Side-chain substitutions in a nanobody against a TIGR02450 family Trp-rich protein

The starting design is a 124-residue nanobody (VHH) modelled against a TIGR02450 family Trp-rich protein from Betaproteobacteria, where it lies across several strands and an adjoining loop.

Target sequence: MNPLNPKKLLLTKWTAVTPVAKQKHFLVSRVVQPDLPTDPIELVELEAVFSKATQIMPWRDLQDEGVWKQGWV

Starting design: DVQLVESGGGLVQAGGSLRLSCAASGFTVYDYFVYWGRQAPGKGREWVSGIQRGTDTTAYASSVKGRFTISRDNAKNTLYLQMNNLKPEDTALYYCARVTDTEEGGEPVLYAHWGQGTQVTVSS

Here is the predicted structure of the unmutated complex.
């Protein structure tokens, strides 16, 4: 499991272990702001480098080393 | 005027089931990432389950996977959460939410917008 700090995820680079539709490299493009500033960050926007397509996901999904590797590798 | 109105909460025995509804107005649920969260007494908010915008792709917190099912009815503009095999630990205020893209001073910002919630209480 990757140890992550959601407050430091913006602009981090990620590689899908099993690429789909030539989408291998990704960037955390935005962090979803919680409704209250004291609430935990739960969600990020991930952008595929090749297609520029974006998706919203729980940042904890990036901790799964079977799916995501940190960096563009 | 964006509104999210939750319903279907109540008191249920452990092992029971409930189906929560979230009626949305002011936007089309299919076009946004929409999700359920919950807040138990004395605890912070917890992400539960969501559906990706423009797809049927779903995700679940590990604590509810296999017991809860999120769904979306685009014709009714409504999000659902089917909760099976309920446990006392599931007792919480359940709210639905969407992630919206907005501009603050000309800068794009992603923001979570929450409904008022519906109470679920699971007795042992």
């Amino acid at each position: 499991m990757n140890p992550l700090n959601p407050k430091k995820l913006l602009l981090t680079k990620w590689t899908a272990v099993t690429p789909v539709a030539k989408q291998k490299h990704f960037l955390v493009s935005r962090v979803v702001q919680p409704d209250l500033p004291t609430d935990p960050i739960e969600l990020v926007e991930l952008e595929a480098v090749f297609s520029k397509a974006t998706q919203i996901m729980p940042w904890r999904d990036l901790q799964d080393e079977g799916v995501w590797k940190q960096g563009w590798v | 005027d964006v509104q999210l109105v939750e319903s279907g909460g109540g008191l249920v025995q452990a092992g029971g089931s409930l189906r929560l509804s979230c009626a949305a107005s002011g936007f089309t649920v299919y076009d946004y990432f929409v999700y359920w969260g919950r807040q138990a007494p004395g605890k912070g908010r917890e992400w539960v389950s969501g559906i990706q915008r423009g797809t049927d792709t779903t995700a679940y917190a590990s604590s509810v996977k296999g017991r809860f099912t999120i769904s979306r009815d685009n014709a009714k503009n409504t999000l659902y959460l089917q909760m099976n095999n309920l446990k006392p630990e599931d007792t919480a205020l359940y709210y639905c939410a969407r992630v919206t893209d907005t501009e603050e001073g000309g800068e794009p910002v992603l923001y979570a917008h929450w409904g008022q919630g519906t109470q679920v209480t699971v007795s042992s």

Numbering is sequential along each chain and follows no antibody scheme. The target's V32, L43 and I56 form a hydrophobic patch, covered by the binder's F33 and Y35 from CDR1, W47 from the framework and V99 from CDR3. CDR2 meets target residues E45 and T54 to I56, while CDR3 reaches R30 and follows the target loop from V32 to D35. All structures here are computed, and each verdict on binding is a prediction drawn from the modelled interface, not a measurement.

Design 1. Y111N replaces a CDR3 tyrosine that rests against the target's D35 and hydrogen bonds to it. The predicted grip of this variant loosens sharply relative to the starting design, which remains the running best. The variant cannot be placed reliably on the target. Asparagine is polar but much smaller, so it may cover too little of the loop.

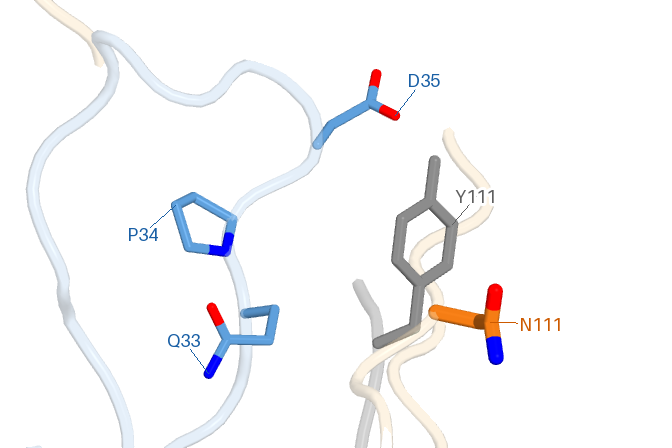
Y111N overlaid on the earlier pose, with the old side chain gray, the new one orange and target residues Q33, P34 and D35 blue. The close-ups each come from a single predicted structure, whose polar contacts are dashed; the description keeps to bonds found in a majority of the models.

Design 2. F33E+A112H changes a CDR1 ring lying on the target's L43 and I56, and a CDR3 alanine whose backbone hydrogen bonds to that of the target's Q33. With this pair, the binder's modelled hold loosens. No dependable arrangement emerges. A carboxylate against hydrophobic side chains is a plausible cost, although the two effects cannot be separated.

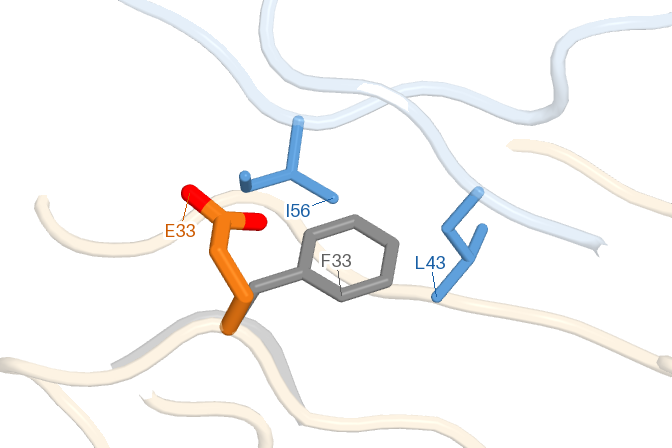
F33E overlaid on the earlier pose, beside target residues L43 and I56.

Design 3. F33M+Q52L alters the same ring and a CDR2 glutamine that leans on the target's Q55 and hydrogen bonds to the backbone of I56. The binder bearing both is predicted to underperform the running best. Its placement is uncertain. Leucine's side chain cannot make that hydrogen bond, and methionine lacks a flat ring, so either could be responsible.

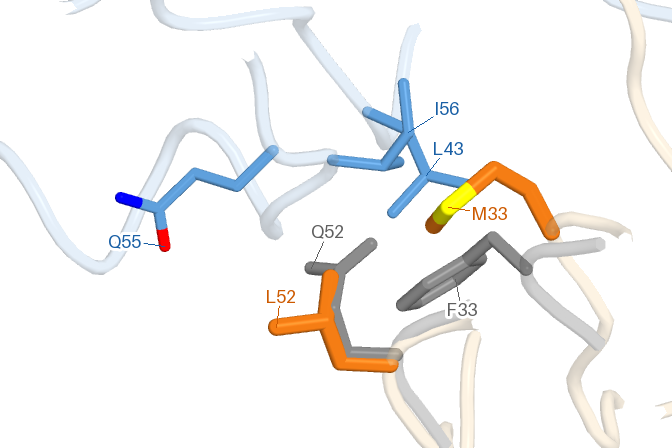
F33M+Q52L overlaid on the earlier pose, with target residues L43, Q55 and I56.

Design 4. F33I+R53T again replaces the ring, along with a CDR2 arginine that forms a salt bridge with the target's E45 and a hydrogen bond to T54. Set against the running best, this variant is computed to be a far weaker binder. Its contacts are unresolved. Both new side chains are shorter and beta-branched, and may fail to reach their partners.

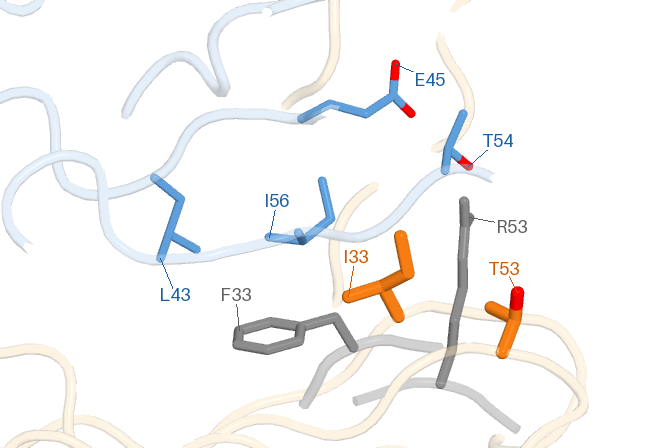
F33I+R53T with target residues L43, E45, T54 and I56.

Design 5. A112N puts an amide on the residue whose backbone pairs with the target's Q33. The predicted grip neither tightens nor loosens appreciably, and alanine stays. N112 only grazes the target's V32, Q33 and D35. That aspartate loses the binder's Y111 but gains a salt bridge with framework R45 and a hydrogen bond with W114, changes that may offset one another.

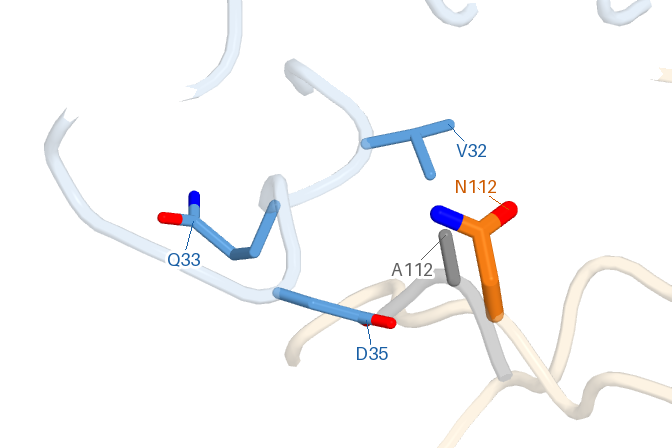
A112N with target residues V32, Q33 and D35.

Design 6. A112D places an acid at the same backbone-paired position. With A112D, the expected hold on the target loosens greatly, and the binder finds no well-defined position. Since the similarly sized asparagine is tolerated, charge is the likely cause, perhaps through repulsion from the target's D35.

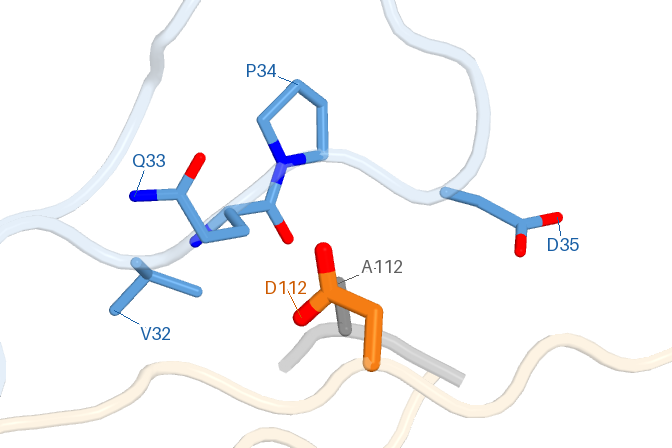
A112D overlaid on the earlier pose, along target residues V32 to D35.

Design 7. L110E+Y111R changes neighbours in CDR3. L110 sits against the target's R30, V32 and E45 and pairs with Q33 backbone to backbone, while Y111 touches the target's D35. The binder bearing this pair underperforms the running best in the prediction. No trustworthy contacts are available. Swapping a well-packed leucine for an acid near the target's E45 could explain the loss, but neither substitution is isolated.

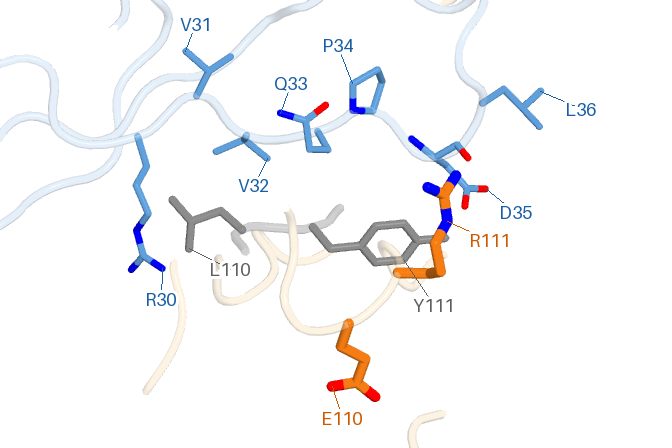
L110E+Y111R overlaid on the earlier pose, along target residues R30 to L36.

Design 8. R53K exchanges the arginine that engages the target's E45 and T54 for another basic residue. The variant is predicted to be a roughly equivalent binder and is not carried forward. K53 keeps the hydrogen bond to T54 but loses the salt bridge, suggesting that this ion pair contributes little.

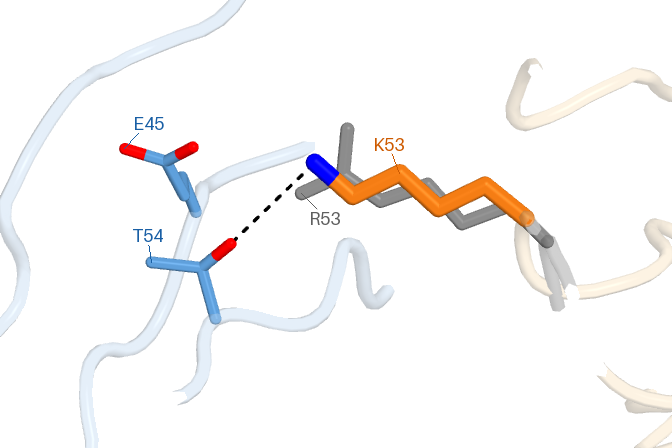
R53K with target residues E45 and T54.

Design 9. Q52F substitutes a ring for the glutamine that contacts the target's Q55 and the I56 backbone. The computed grip of the Q52F variant loosens. Its position on the target is unclear, but phenylalanine has no polar group and would probably leave that backbone without its partner.

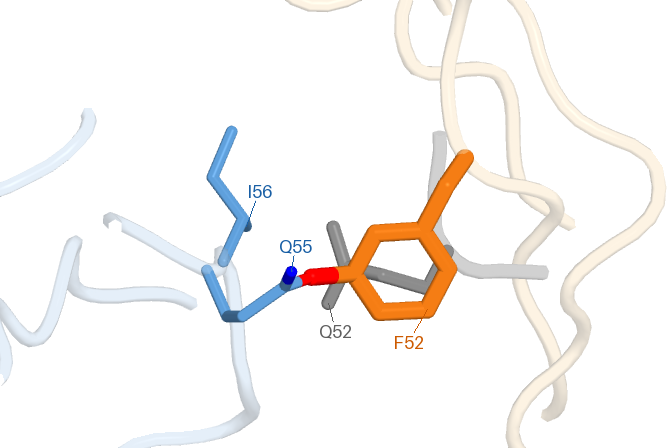
Q52F with target residues Q55 and I56.

Design 10. Y111F removes only the hydroxyl from the tyrosine hydrogen bonded to the target's D35. With Y111F, the predicted hold is essentially unchanged, and the running best stands. F111 lies against the target's Q33 and D35 without the hydrogen bond. Read alongside Y111N, this suggests that size and packing matter more here than the hydroxyl.

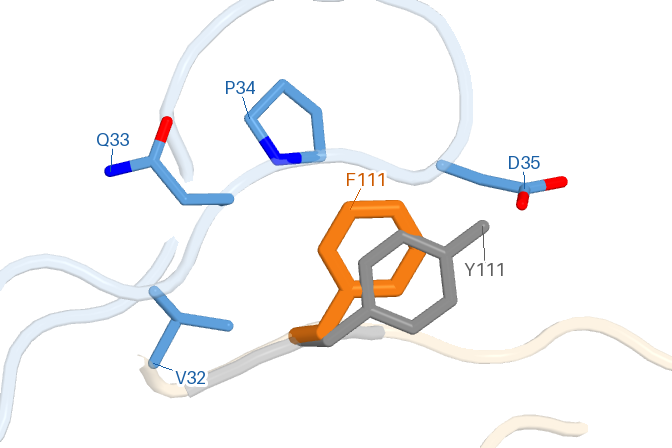
Y111F along target residues V32 to D35.

Design 11. Y35W enlarges a CDR1 aromatic residue resting on the target's L43. The binder bearing Y35W is expected to fall far short of the running best. It yields no reliable complex, possibly because the broader indole does not fit the space that tyrosine occupies.

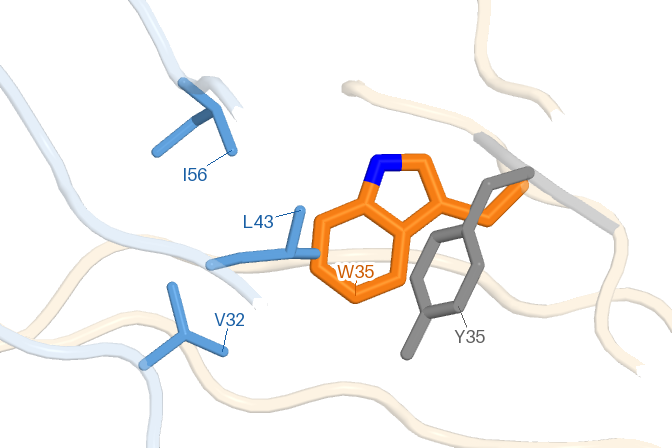
Y35W overlaid on the earlier pose, near target residues V32, L43 and I56.

Design 12. V34T adds polarity at a CDR1 position with no consistent target contact. Set against the running best, the variant is modelled as a comparable binder, and valine is retained. T34 likewise makes no lasting contact. The binder's Y111 parts from the target's D35 at no evident cost, again suggesting that this pairing is dispensable.

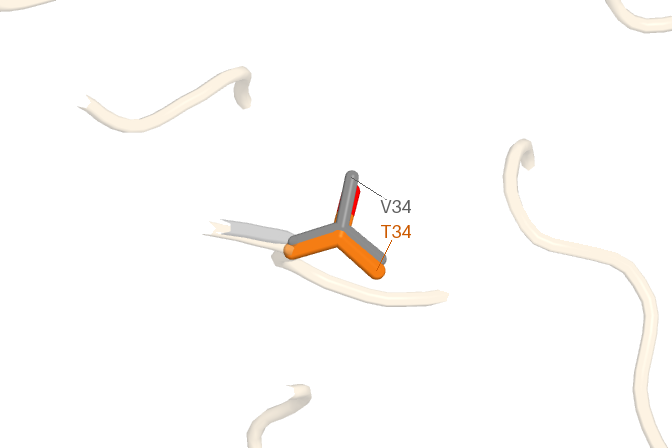
V34T, with no target residue close enough to be drawn.

Design 13. D101E lengthens by one methylene the CDR3 acid that forms a salt bridge with the target's R30. The predicted grip tightens, and this variant becomes the running best. E101 keeps the same partner, while the binder's W114 loses touch with the target's P34. The contacts alone do not explain the gain, though extra reach may allow better salt-bridge geometry.

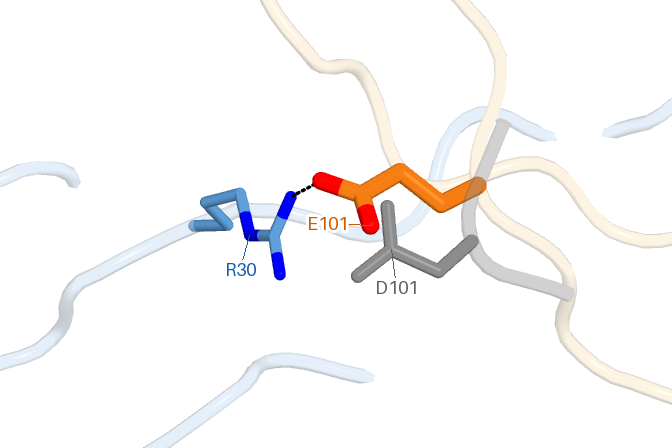
D101E with target residue R30.

Design 14. F33Y, made on the D101E background, adds a hydroxyl to the ring covering the target's L43 and I56. With F33Y, the modelled hold tightens, and the substitution is carried forward. Y33 covers the same residues, and the binder's R53 loses its hydrogen bond to the target's T54. No new contact accounts for the improvement. Tyrosine may preserve the packing while offering solvent a more polar edge.

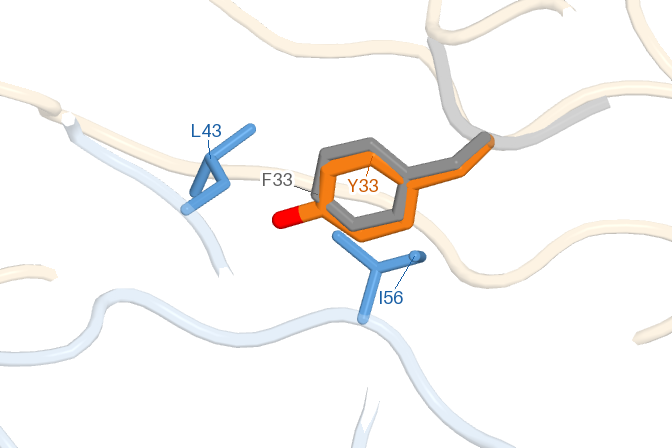
F33Y with target residues L43 and I56.

Design 15. Y111R+A112H changes two residues that both meet the target's Q33 in the running best, the tyrosine by packing and the alanine through its backbone. The binder bearing this pair is predicted to outperform the running best, and replaces it. R111 lies along the target's Q33 and hydrogen bonds to the P34 backbone, while H112 trades the backbone pairing for packing against the target's V32 and L43. These gains may outweigh two losses: the binder's Y33 leaves L43, and its R45 gives up a salt bridge with the target's D39. Neither substitution can be credited alone, but the result hints that F33E and L110E were the liabilities in designs 2 and 7.

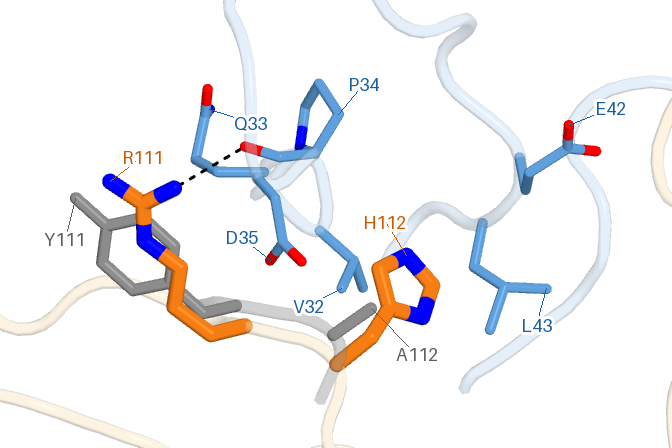
Y111R+A112H with target residues V32 to D35, E42 and L43.

Design 16. Q52I puts a branched hydrocarbon in place of the glutamine that meets the target's Q55 and the I56 backbone. Set against the running best, the variant is a much weaker binder by prediction and is set aside. Its placement is doubtful. Like leucine and phenylalanine, isoleucine cannot supply the side-chain hydrogen bond, a likely common cause.

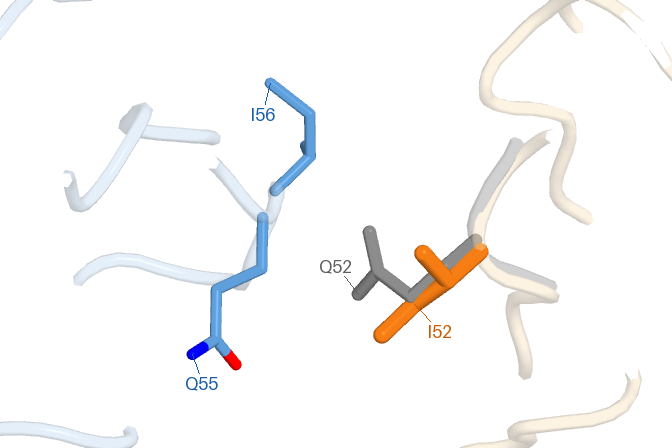
Q52I overlaid on the earlier pose, beside target residues Q55 and I56.

The best of the series is design 15, which carries F33Y+D101E+Y111R+A112H. Its interface is modelled with confidence, and its predicted binding is far better than that of the starting design.

Final design: DVQLVESGGGLVQAGGSLRLSCAASGFTVYDYYVYWGRQAPGKGREWVSGIQRGTDTTAYASSVKGRFTISRDNAKNTLYLQMNNLKPEDTALYYCARVTETEEGGEPVLRHHWGQGTQVTVSS

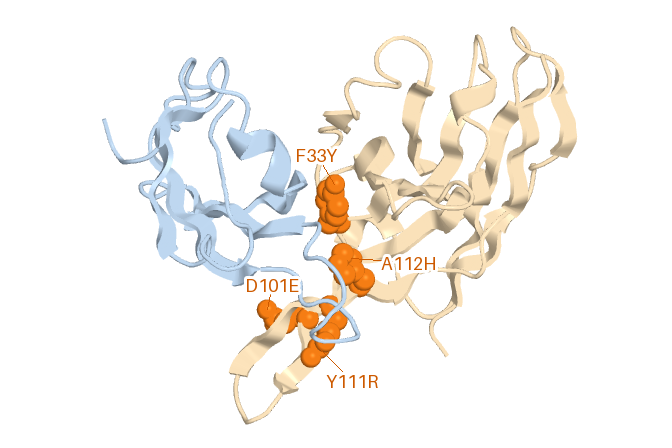
The final complex, with the target pale blue, the binder pale orange and the side chains changed by F33Y+D101E+Y111R+A112H as orange spheres.

Against this target, the predictions favor a binder that covers the hydrophobic patch of V32, L43 and I56, here using binder residues Y33, Y35, W47, V99, L110 and H112. Tyrosine is preferred to phenylalanine at position 33 and to tryptophan at 35. Around the patch, they favor polar side chains with reach: glutamine at 52 for the target's I56 backbone, and glutamate at 101 for its R30. Along the target loop they favor a large residue at 111, with arginine accompanied by histidine at 112 faring best. Binder position 53 tolerates lysine, and 34 tolerates threonine.

The predictions argue against nonpolar side chains at binder position 52, a short one such as asparagine at 111, and aspartate at 112 near the target's D35. Nonaromatic residues at 33, threonine at 53 and glutamate at 110 also look unfavorable, though that evidence comes only from paired substitutions.